The target is a lipocalin/cytosolic fatty-acid binding domain-containing protein from Pecora, possibly a single domain of it.

Target sequence: MKVLVLSLLLGLVCDAQEADDQKTLSQLSGKWRTVYIASTRPEKIAEDGPFRAHVRYLVFDGEQGTVDFYFYVKLNGEWVAKHVTGQKTENNTYVVEYEGENKFEVIYASDTVLVVSVVNKDKNKKCGEIQLAGIFVKVNDIEEKALEIFKELLKLKGIEEKYIVNFFKGGDCPPCA

Starting antibody Fv, numbered sequentially along VH and along VL: VH: QVQLQQSRAELARPGASVKMSCKASGYTSTNDIMQWVKQRPGQALEWIGYINLNKGTTKNNQKFKDKATLTADKSSSTAYMQLSSLTSDDSAVYYCARRVHAPEYWGQGTTLTVSS VL: DIVLTQSPAILSVTPGDSVSLSCRASQSVSEFLHWYQQRSHESPRLLITYTFFLPSGIPSRFSGNGSGTDFTLNINSVETEDFGMYFCQQSTRFPYTFGGGTKLEIK

The two are predicted to dock like this:
Amino acid sequence: MKVLVLSLLLGLVCDAQEADDQKTLSQLSGKWRTVYIASTRPEKIAEDGPFRAHVRYLVFDGEQGTVDFYFYVKLNGEWVAKHVTGQKTENNTYVVEYEGENKFEVIYASDTVLVVSVVNKDKNKKCGEIQLAGIFVKVNDIEEKALEIFKELLKLKGIEEKYIVNFFKGGDCPPCA
Amino acid sequence: QVQLQQSRAELARPGASVKMSCKASGYTSTNDIMQWVKQRPGQALEWIGYINLNKGTTKNNQKFKDKATLTADKSSSTAYMQLSSLTSDDSAVYYCARRVHAPEYWGQGTTLTVSS
Amino acid sequence: DIVLTQSPAILSVTPGDSVSLSCRASQSVSEFLHWYQQRSHESPRLLITYTFFLPSGIPSRFSGNGSGTDFTLNINSVETEDFGMYFCQQSTRFPYTFGGGTKLEIK
């Protein structure tokens, strides 16, 4: 099942409207794996960066208006399991506390792919807003449409493609058990 | 750093009511759910329900619909559970626990003894 | 209500043994199956959430697998602190329900 979610920049993803507009985000819950993350602050997604998040499971709860992220990050050379919860503010938009305040948005969704946008306000308060974007998948395949939307999202956020981190080509893997 | 502090043990007579509390500290919440769970001695856990601490909305196990009333004080991050029309079957340890689906943080439990 | 049936009820082992605990649901719970450890006189402790995810602080000797109705908690090389009760819990439907538990005890 495809769920296509529109951002505030609807003109850039017009074809996204052919999916079911009324799909609940709760249908997106399940096993997900990070494929790509990109950021205006590459150090945040580099080795030992707090936003180099190896996603494992996402839960969207429509009744409570929440999203739960279950992921791993490598911090100071050690893998750390993380669980954070976001609260829904508007359709497809959540406020999440993690390394400061985050606005998390689902830009595009299908049965197998999520394209997401994050705007982070760092806990340090000195850095201003940090732009991030990512792709999560359920299977080892990325729809061409999702990749196109992701690249357009990067242009809108001012993120150069050379700063995309590819999680499938890295050799470093969090603990499976 | 989440901590859940539950109120002290209660001794009550059949037919009475008791109100117990669970205070959350150590975080700014993006997960507003406080769950309540019953455990009789030597027995499995039973889910009573939960309350959203910010919205005040509840979800209750039908088994406890007329037994347990869940309330909250948002300003103090405290959840309350009132048990009414007590019987010996209500003697148990009652836990509060934080997060929907699978609570990660548990209080220490409040023991209720209903004795004639 | 979804009934969770745990087996065996009691499992007696020597430290160092590897064990598997079973939880079977009366209808599909997808992957919304969670495992708790409860030692004597303690509150439950979440060991595994969503079938296989280990929260921070849970030793890697614990693992989980399954989907739908049949789920397993594995403990590789049981340590002395692992003895106690183990419960499964589902969260796919209200009311949330728990299994009857497996007592892991020293042989």

All structures and binding changes described here come from computer prediction, not from measurement.

What happens with VL F32→L in CDR-L1 and VL S56→N in CDR-L2? Together they are computed to be neutral, so the starting design remains the template, the best design so far, on which each step builds. VL F32 grazes target S29 and Y57, and leucine still brushes Y57. VL N56 rests on target A81 as the serine does. VH H101 loses its hydrogen bond to target D61 at no apparent net cost.

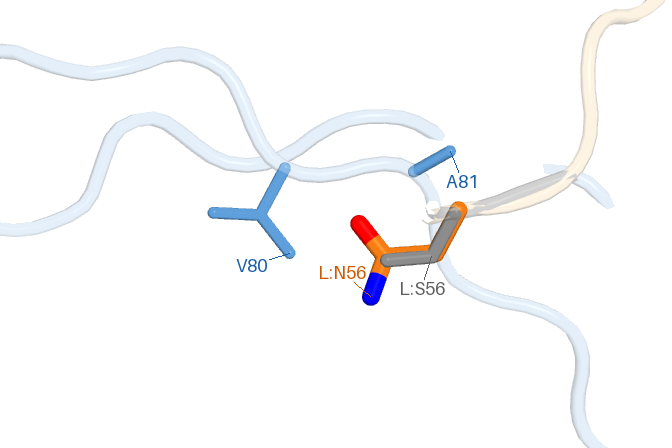
VL S56→N beside target V80 and A81, with the old side chain gray, the new one orange and the target's residues blue. The close-ups each come from a single predicted structure, whose polar contacts are dashed; a bond that most other predictions lack is treated as absent in the text.

How does VH N54→Y in CDR-H2 fare alongside VL F32→R in CDR-L1? The pair is expected to help greatly, and both replacements enter the template. Neither residue at VH 54 makes lasting contact with the target. VL R32 extends the light contact with target S29 and Y57 to S26 and V59, and VH H101 gains packing against target D61. These modest changes do not account for so large a gain, and neither replacement can be credited alone.

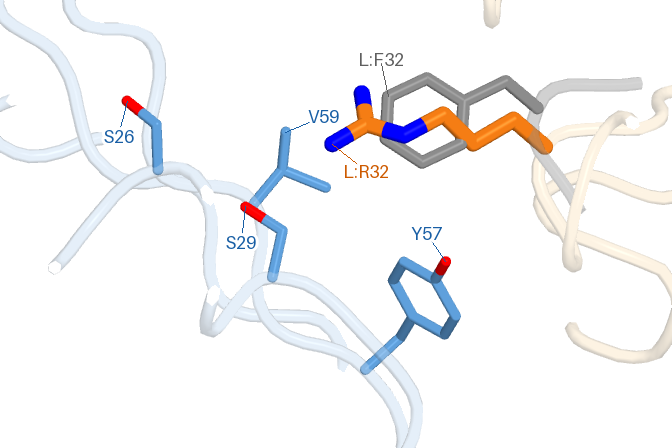
VL F32→R with target S26, S29, Y57 and V59.

What about VH Y50→R in CDR-H2 with VL E31→Y in CDR-L1? This step is computed to be strongly unfavorable, and the template stands. VH Y50 only skims target E63 and Q64, whereas VL E31 packs against target K31 and Y57 and hydrogen-bonds to Y57. The variant cannot be placed reliably on the target. Removing an acid beside a lysine is a plausible cause, but the new arginine could also be responsible.

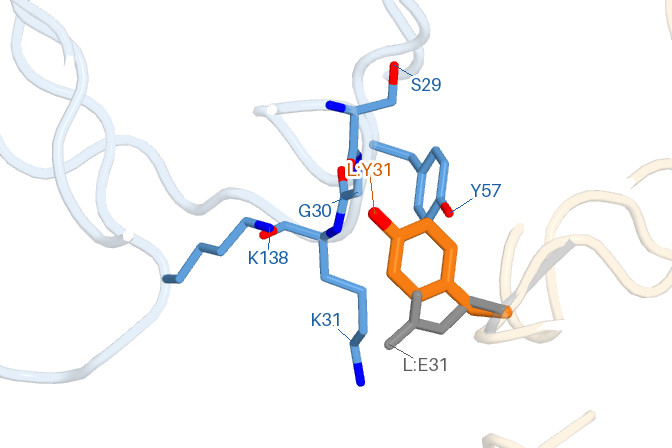
VL E31→Y near target K31 and Y57, with the variant laid onto the earlier design's pose.

What does VL L54→P do in CDR-L2? It is expected to hurt badly and is dropped. The leucine has only glancing contact with target Y72 and A81, yet proline leaves the binding arrangement uncertain. Proline restricts the backbone and lacks an amide hydrogen, so it may distort the loop that presents the neighboring aromatic residues VL F52 and F53.

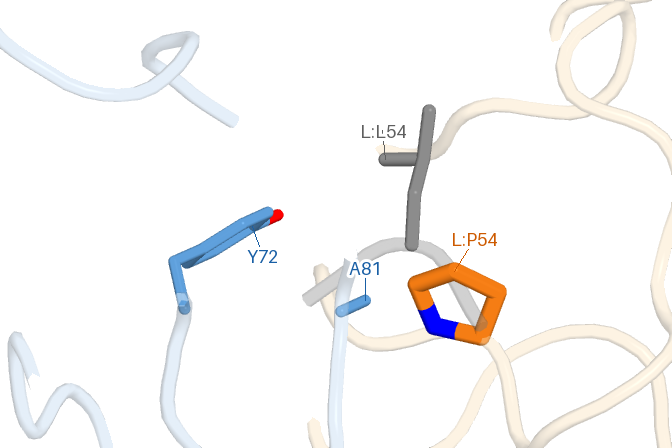
VL L54→P next to target Y72 and A81.

How does the design respond to VL F53→S in the same loop? The replacement is computed to be highly unfavorable and is not kept. VL F53 lies against target R56, Y70, F71, Y72 and A81, a strand surface rich in aromatic residues. With serine, no dependable complex emerges, probably because a small polar side chain cannot cover that surface as a phenyl ring does.

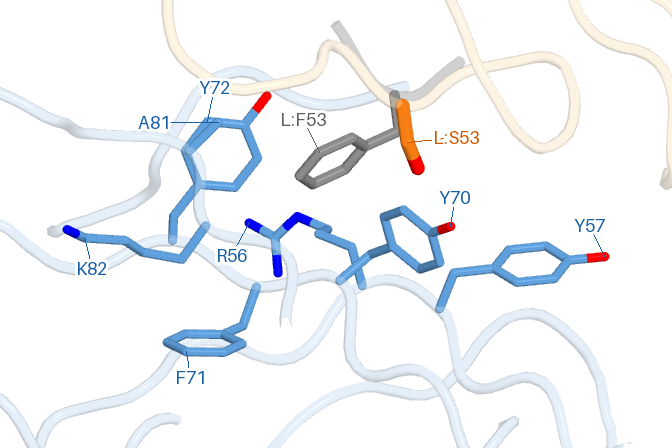
VL F53→S with target R56, Y70, F71, Y72 and A81.

What follows from VH R99→G in CDR-H3? No real change in binding is expected, and the template keeps arginine. VH R99 packs against and hydrogen-bonds to target H83, while glycine makes no stable contact. Meanwhile VH H101 gains packing on target V59, and VL E31 forms a salt bridge with target K31. These gains may offset the loss, or the arginine may contribute little.

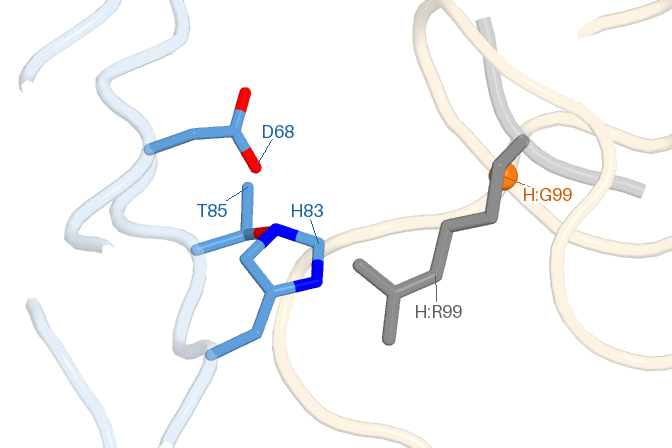
VH R99→G near target D68, H83 and T85.

What is the effect of VL F53→D in CDR-L2? It is expected to hurt severely, so phenylalanine stays. The packing against target R56, Y70, F71, Y72 and A81 disappears, and the antibody adopts a different pose in which the aspartate hydrogen-bonds to target H83. Taken with the serine result, this suggests that the site needs a large nonpolar side chain.

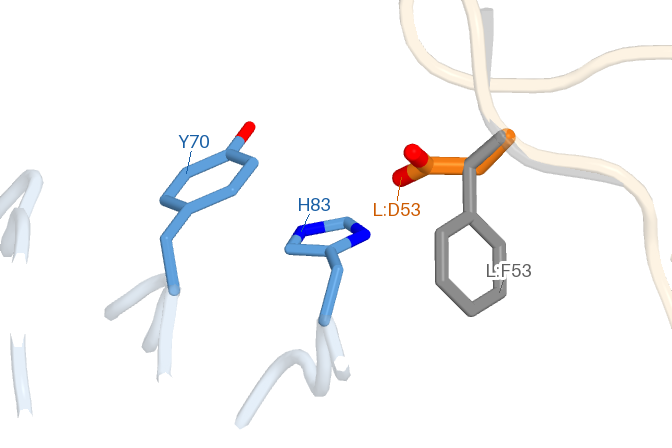
VL F53→D with target Y70 and H83, the old binder laid onto the new pose.

How does VH V100→N play out in CDR-H3? It is computed to be favorable and joins the template. Valine only grazes target D61, but asparagine hydrogen-bonds to target Q64, T66 and D68 and packs against D68. An amide can both donate and accept hydrogen bonds, which likely suits this polar patch. The pose also shifts: VH Y50 packs on target Q64, VH N52 and Y54 engage target Q87, and VH H101 loses its packing on D61.

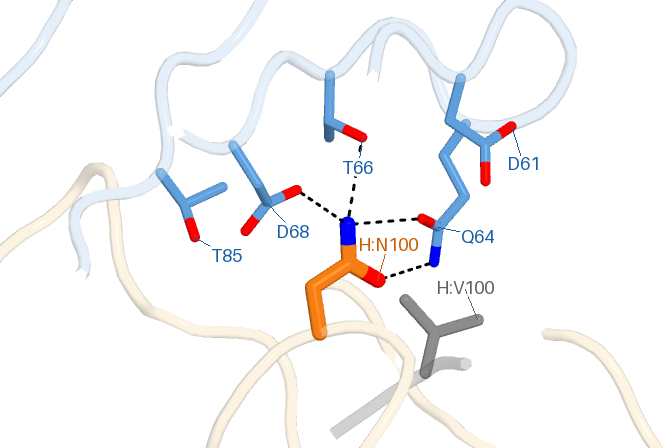
VH V100→N among target D61, Q64, T66 and D68.

What comes of VL R93→S in CDR-L3? The step is computed to be neutral and is not carried forward. Neither side chain holds a contact with the target, which fits the result. Hydrogen bonds from VH R99 to the backbone of target H83 and from VH H101 to target Q64 drop out without evident penalty.

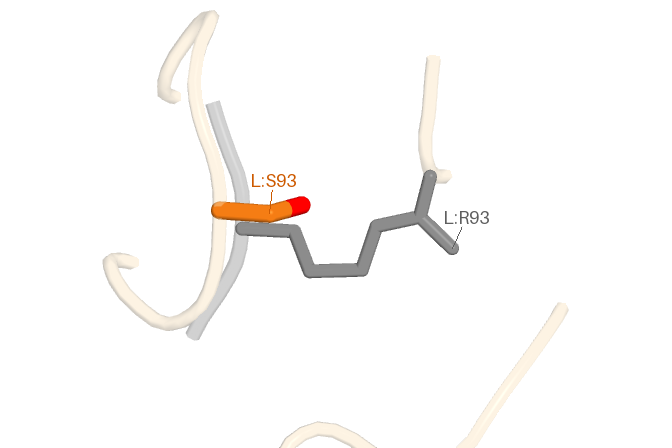
VL R93→S, with no target residue close enough to draw.

How about VH Y50→F in CDR-H2? This is expected neither to help nor to hurt, and tyrosine remains. Removing the hydroxyl ends its hydrogen bond to target Q64, but the ring still packs there. VH H101 also loses its bond to Q64. The hydroxyl therefore appears dispensable.

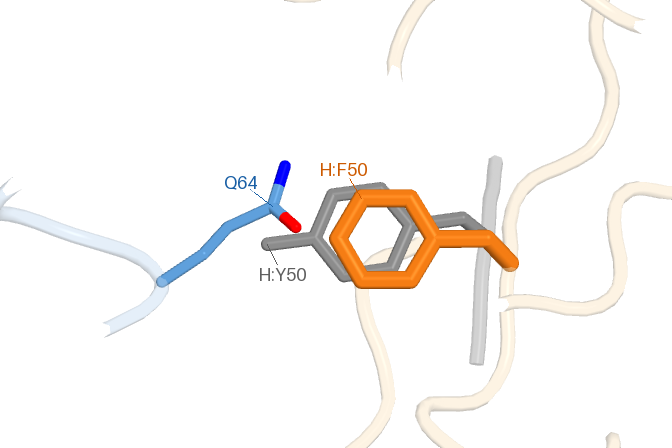
VH Y50→F against target Q64.

What does VL F94→Y bring to CDR-L3? Its computed effect is negligible, so the template is unchanged. Phenylalanine brushes target E63, and tyrosine also reaches target D61 and Q64, though just as lightly. The added hydroxyl finds no steady hydrogen bond, which may be why it adds nothing.

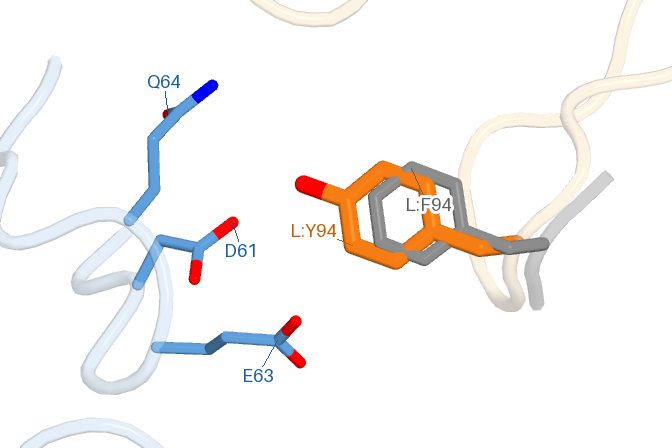
VL F94→Y near target D61, E63 and Q64.

What happens with VL E31→I in CDR-L1? The replacement is computed to be very unfavorable and is set aside. In the template, the glutamate forms a salt bridge with target K31, hydrogen-bonds to target Y57 and packs against both. Isoleucine can make neither polar interaction, and the variant has no trustworthy placement. Both this step and the earlier pair containing tyrosine remove the carboxylate, but only this one isolates the position.

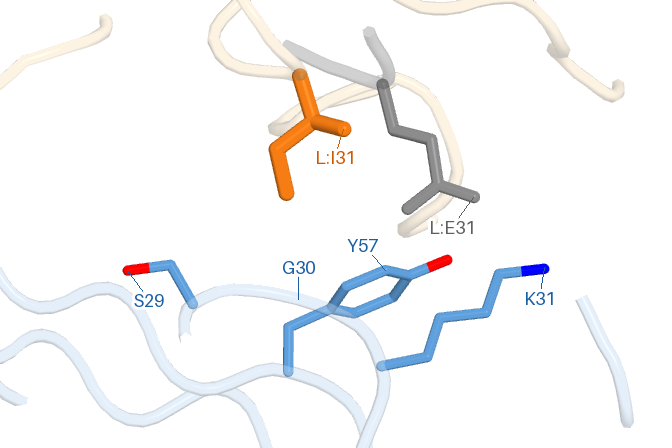
VL E31→I beside target K31 and Y57.

How does VL Y50→F fare in CDR-L2? It is expected to make little difference and is not adopted. Both rings pack against target Y57, V59 and Y70, so the ring seems to matter more than its hydroxyl. Elsewhere, VH K55 gains packing on target G65, and VH H101 trades its hydrogen bonds to target D61 and Q64 for packing on D68.

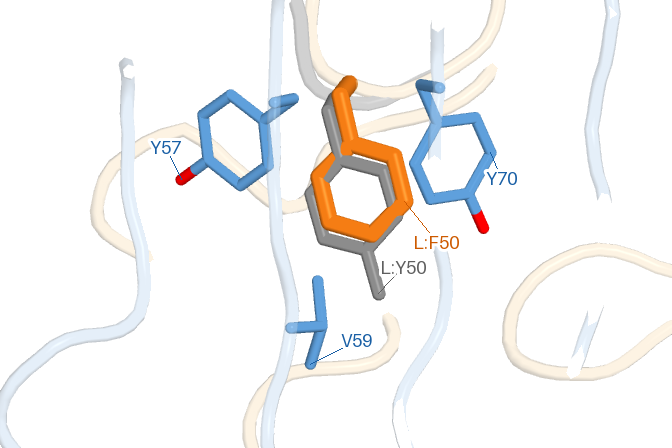
VL Y50→F with target Y57, V59 and Y70.

What results from VH H101→T in CDR-H3? It is expected to hurt greatly, and histidine is retained. VH H101 packs on target V59 and hydrogen-bonds to target D61 and Q64, whereas the shorter threonine has no persistent contact. Links from VH Y54 to target Q87, VH K55 to the target G65 backbone and VH N100 to target T66 also vanish. Because other variants lose the histidine's hydrogen bonds without cost, its size and reach may matter more than any particular bond.

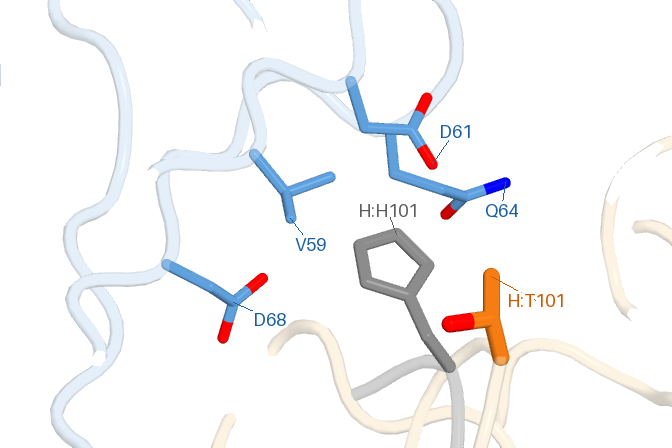
VH H101→T near target V59, D61, Q64 and D68.

What is the effect of VH T30→A in CDR-H1? Binding is computed to stay about level, and threonine stays in the template. Its faint contacts with target Q87 and E97 are absent with alanine, suggesting that this side chain contributes little in the current pose.

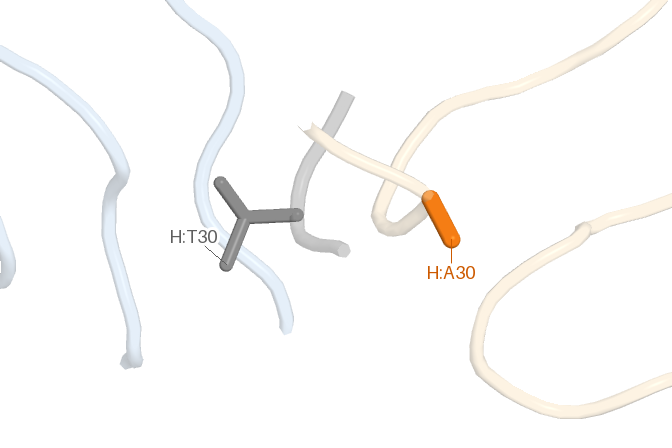
VH T30→A, with the old binder laid onto the new pose and no target residue close enough to draw.

What does VH N31→S do in CDR-H1? It is expected to help and is carried forward. Asparagine skims target T85 and E97, and serine only T85, so the direct contacts do not explain the gain. The smaller side chain may let the heavy chain settle differently. VH I33 gains packing on target Q64, VH N52 moves its hydrogen bond from target Q87 to Q64, and VH R99 gains one to target H83. VH Y54 loses its packing on Q87, and VH K55 its bond to the Q64 backbone.

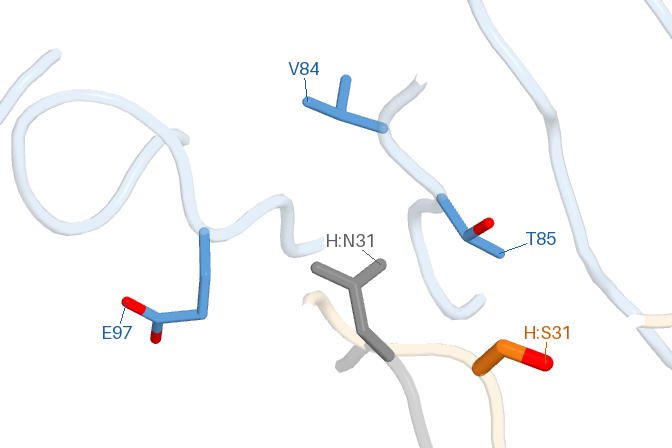
VH N31→S near target V84, T85 and E97.

The best design overall carries VH N31→S, N54→Y and V100→N together with VL F32→R. Its interface is modeled with confidence, and it is predicted to bind far better than the starting design.

Final sequence: VH: QVQLQQSRAELARPGASVKMSCKASGYTSTSDIMQWVKQRPGQALEWIGYINLYKGTTKNNQKFKDKATLTADKSSSTAYMQLSSLTSDDSAVYYCARRNHAPEYWGQGTTLTVSS VL: DIVLTQSPAILSVTPGDSVSLSCRASQSVSERLHWYQQRSHESPRLLITYTFFLPSGIPSRFSGNGSGTDFTLNINSVETEDFGMYFCQQSTRFPYTFGGGTKLEIK

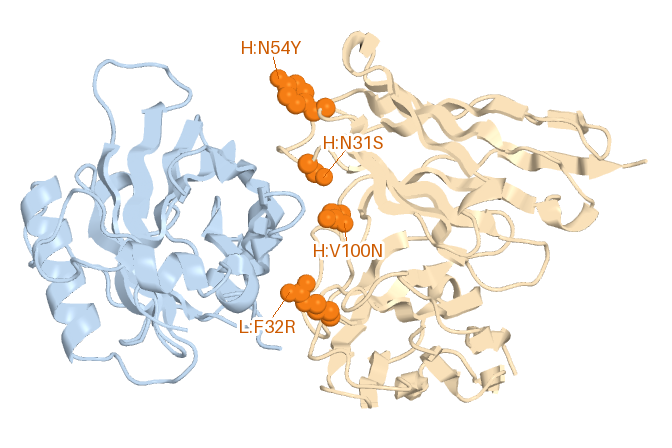
The whole final complex, with the target pale blue, the binder pale orange and the side chains that differ from the start as orange spheres.

The predictions favor a binder that covers the target's aromatic strand surface with rings. VL F53 is central, lying on target R56, Y70, F71, Y72 and A81, while either tyrosine or phenylalanine serves at VL 50 against target Y57, V59 and Y70. Beside them, target K31 and Y57 are best met by glutamate at VL 31.

At the polar patch around target D61, Q64 and D68, the predictions favor histidine at VH 101 and asparagine at VH 100, both of which hydrogen-bond to D61 in the final model. They also favor serine at VH 31, and VH Y54 with VL R32 as a pair. VH 30, VH 99 and VL 93 tolerate the smaller residues tried, and the hydroxyl is optional at VH 50 and VL 94. The replacements predicted to be most damaging on their own, and so the ones to avoid, are a small polar or acidic residue at VL 53, proline at VL 54, isoleucine at VL 31 and threonine at VH 101.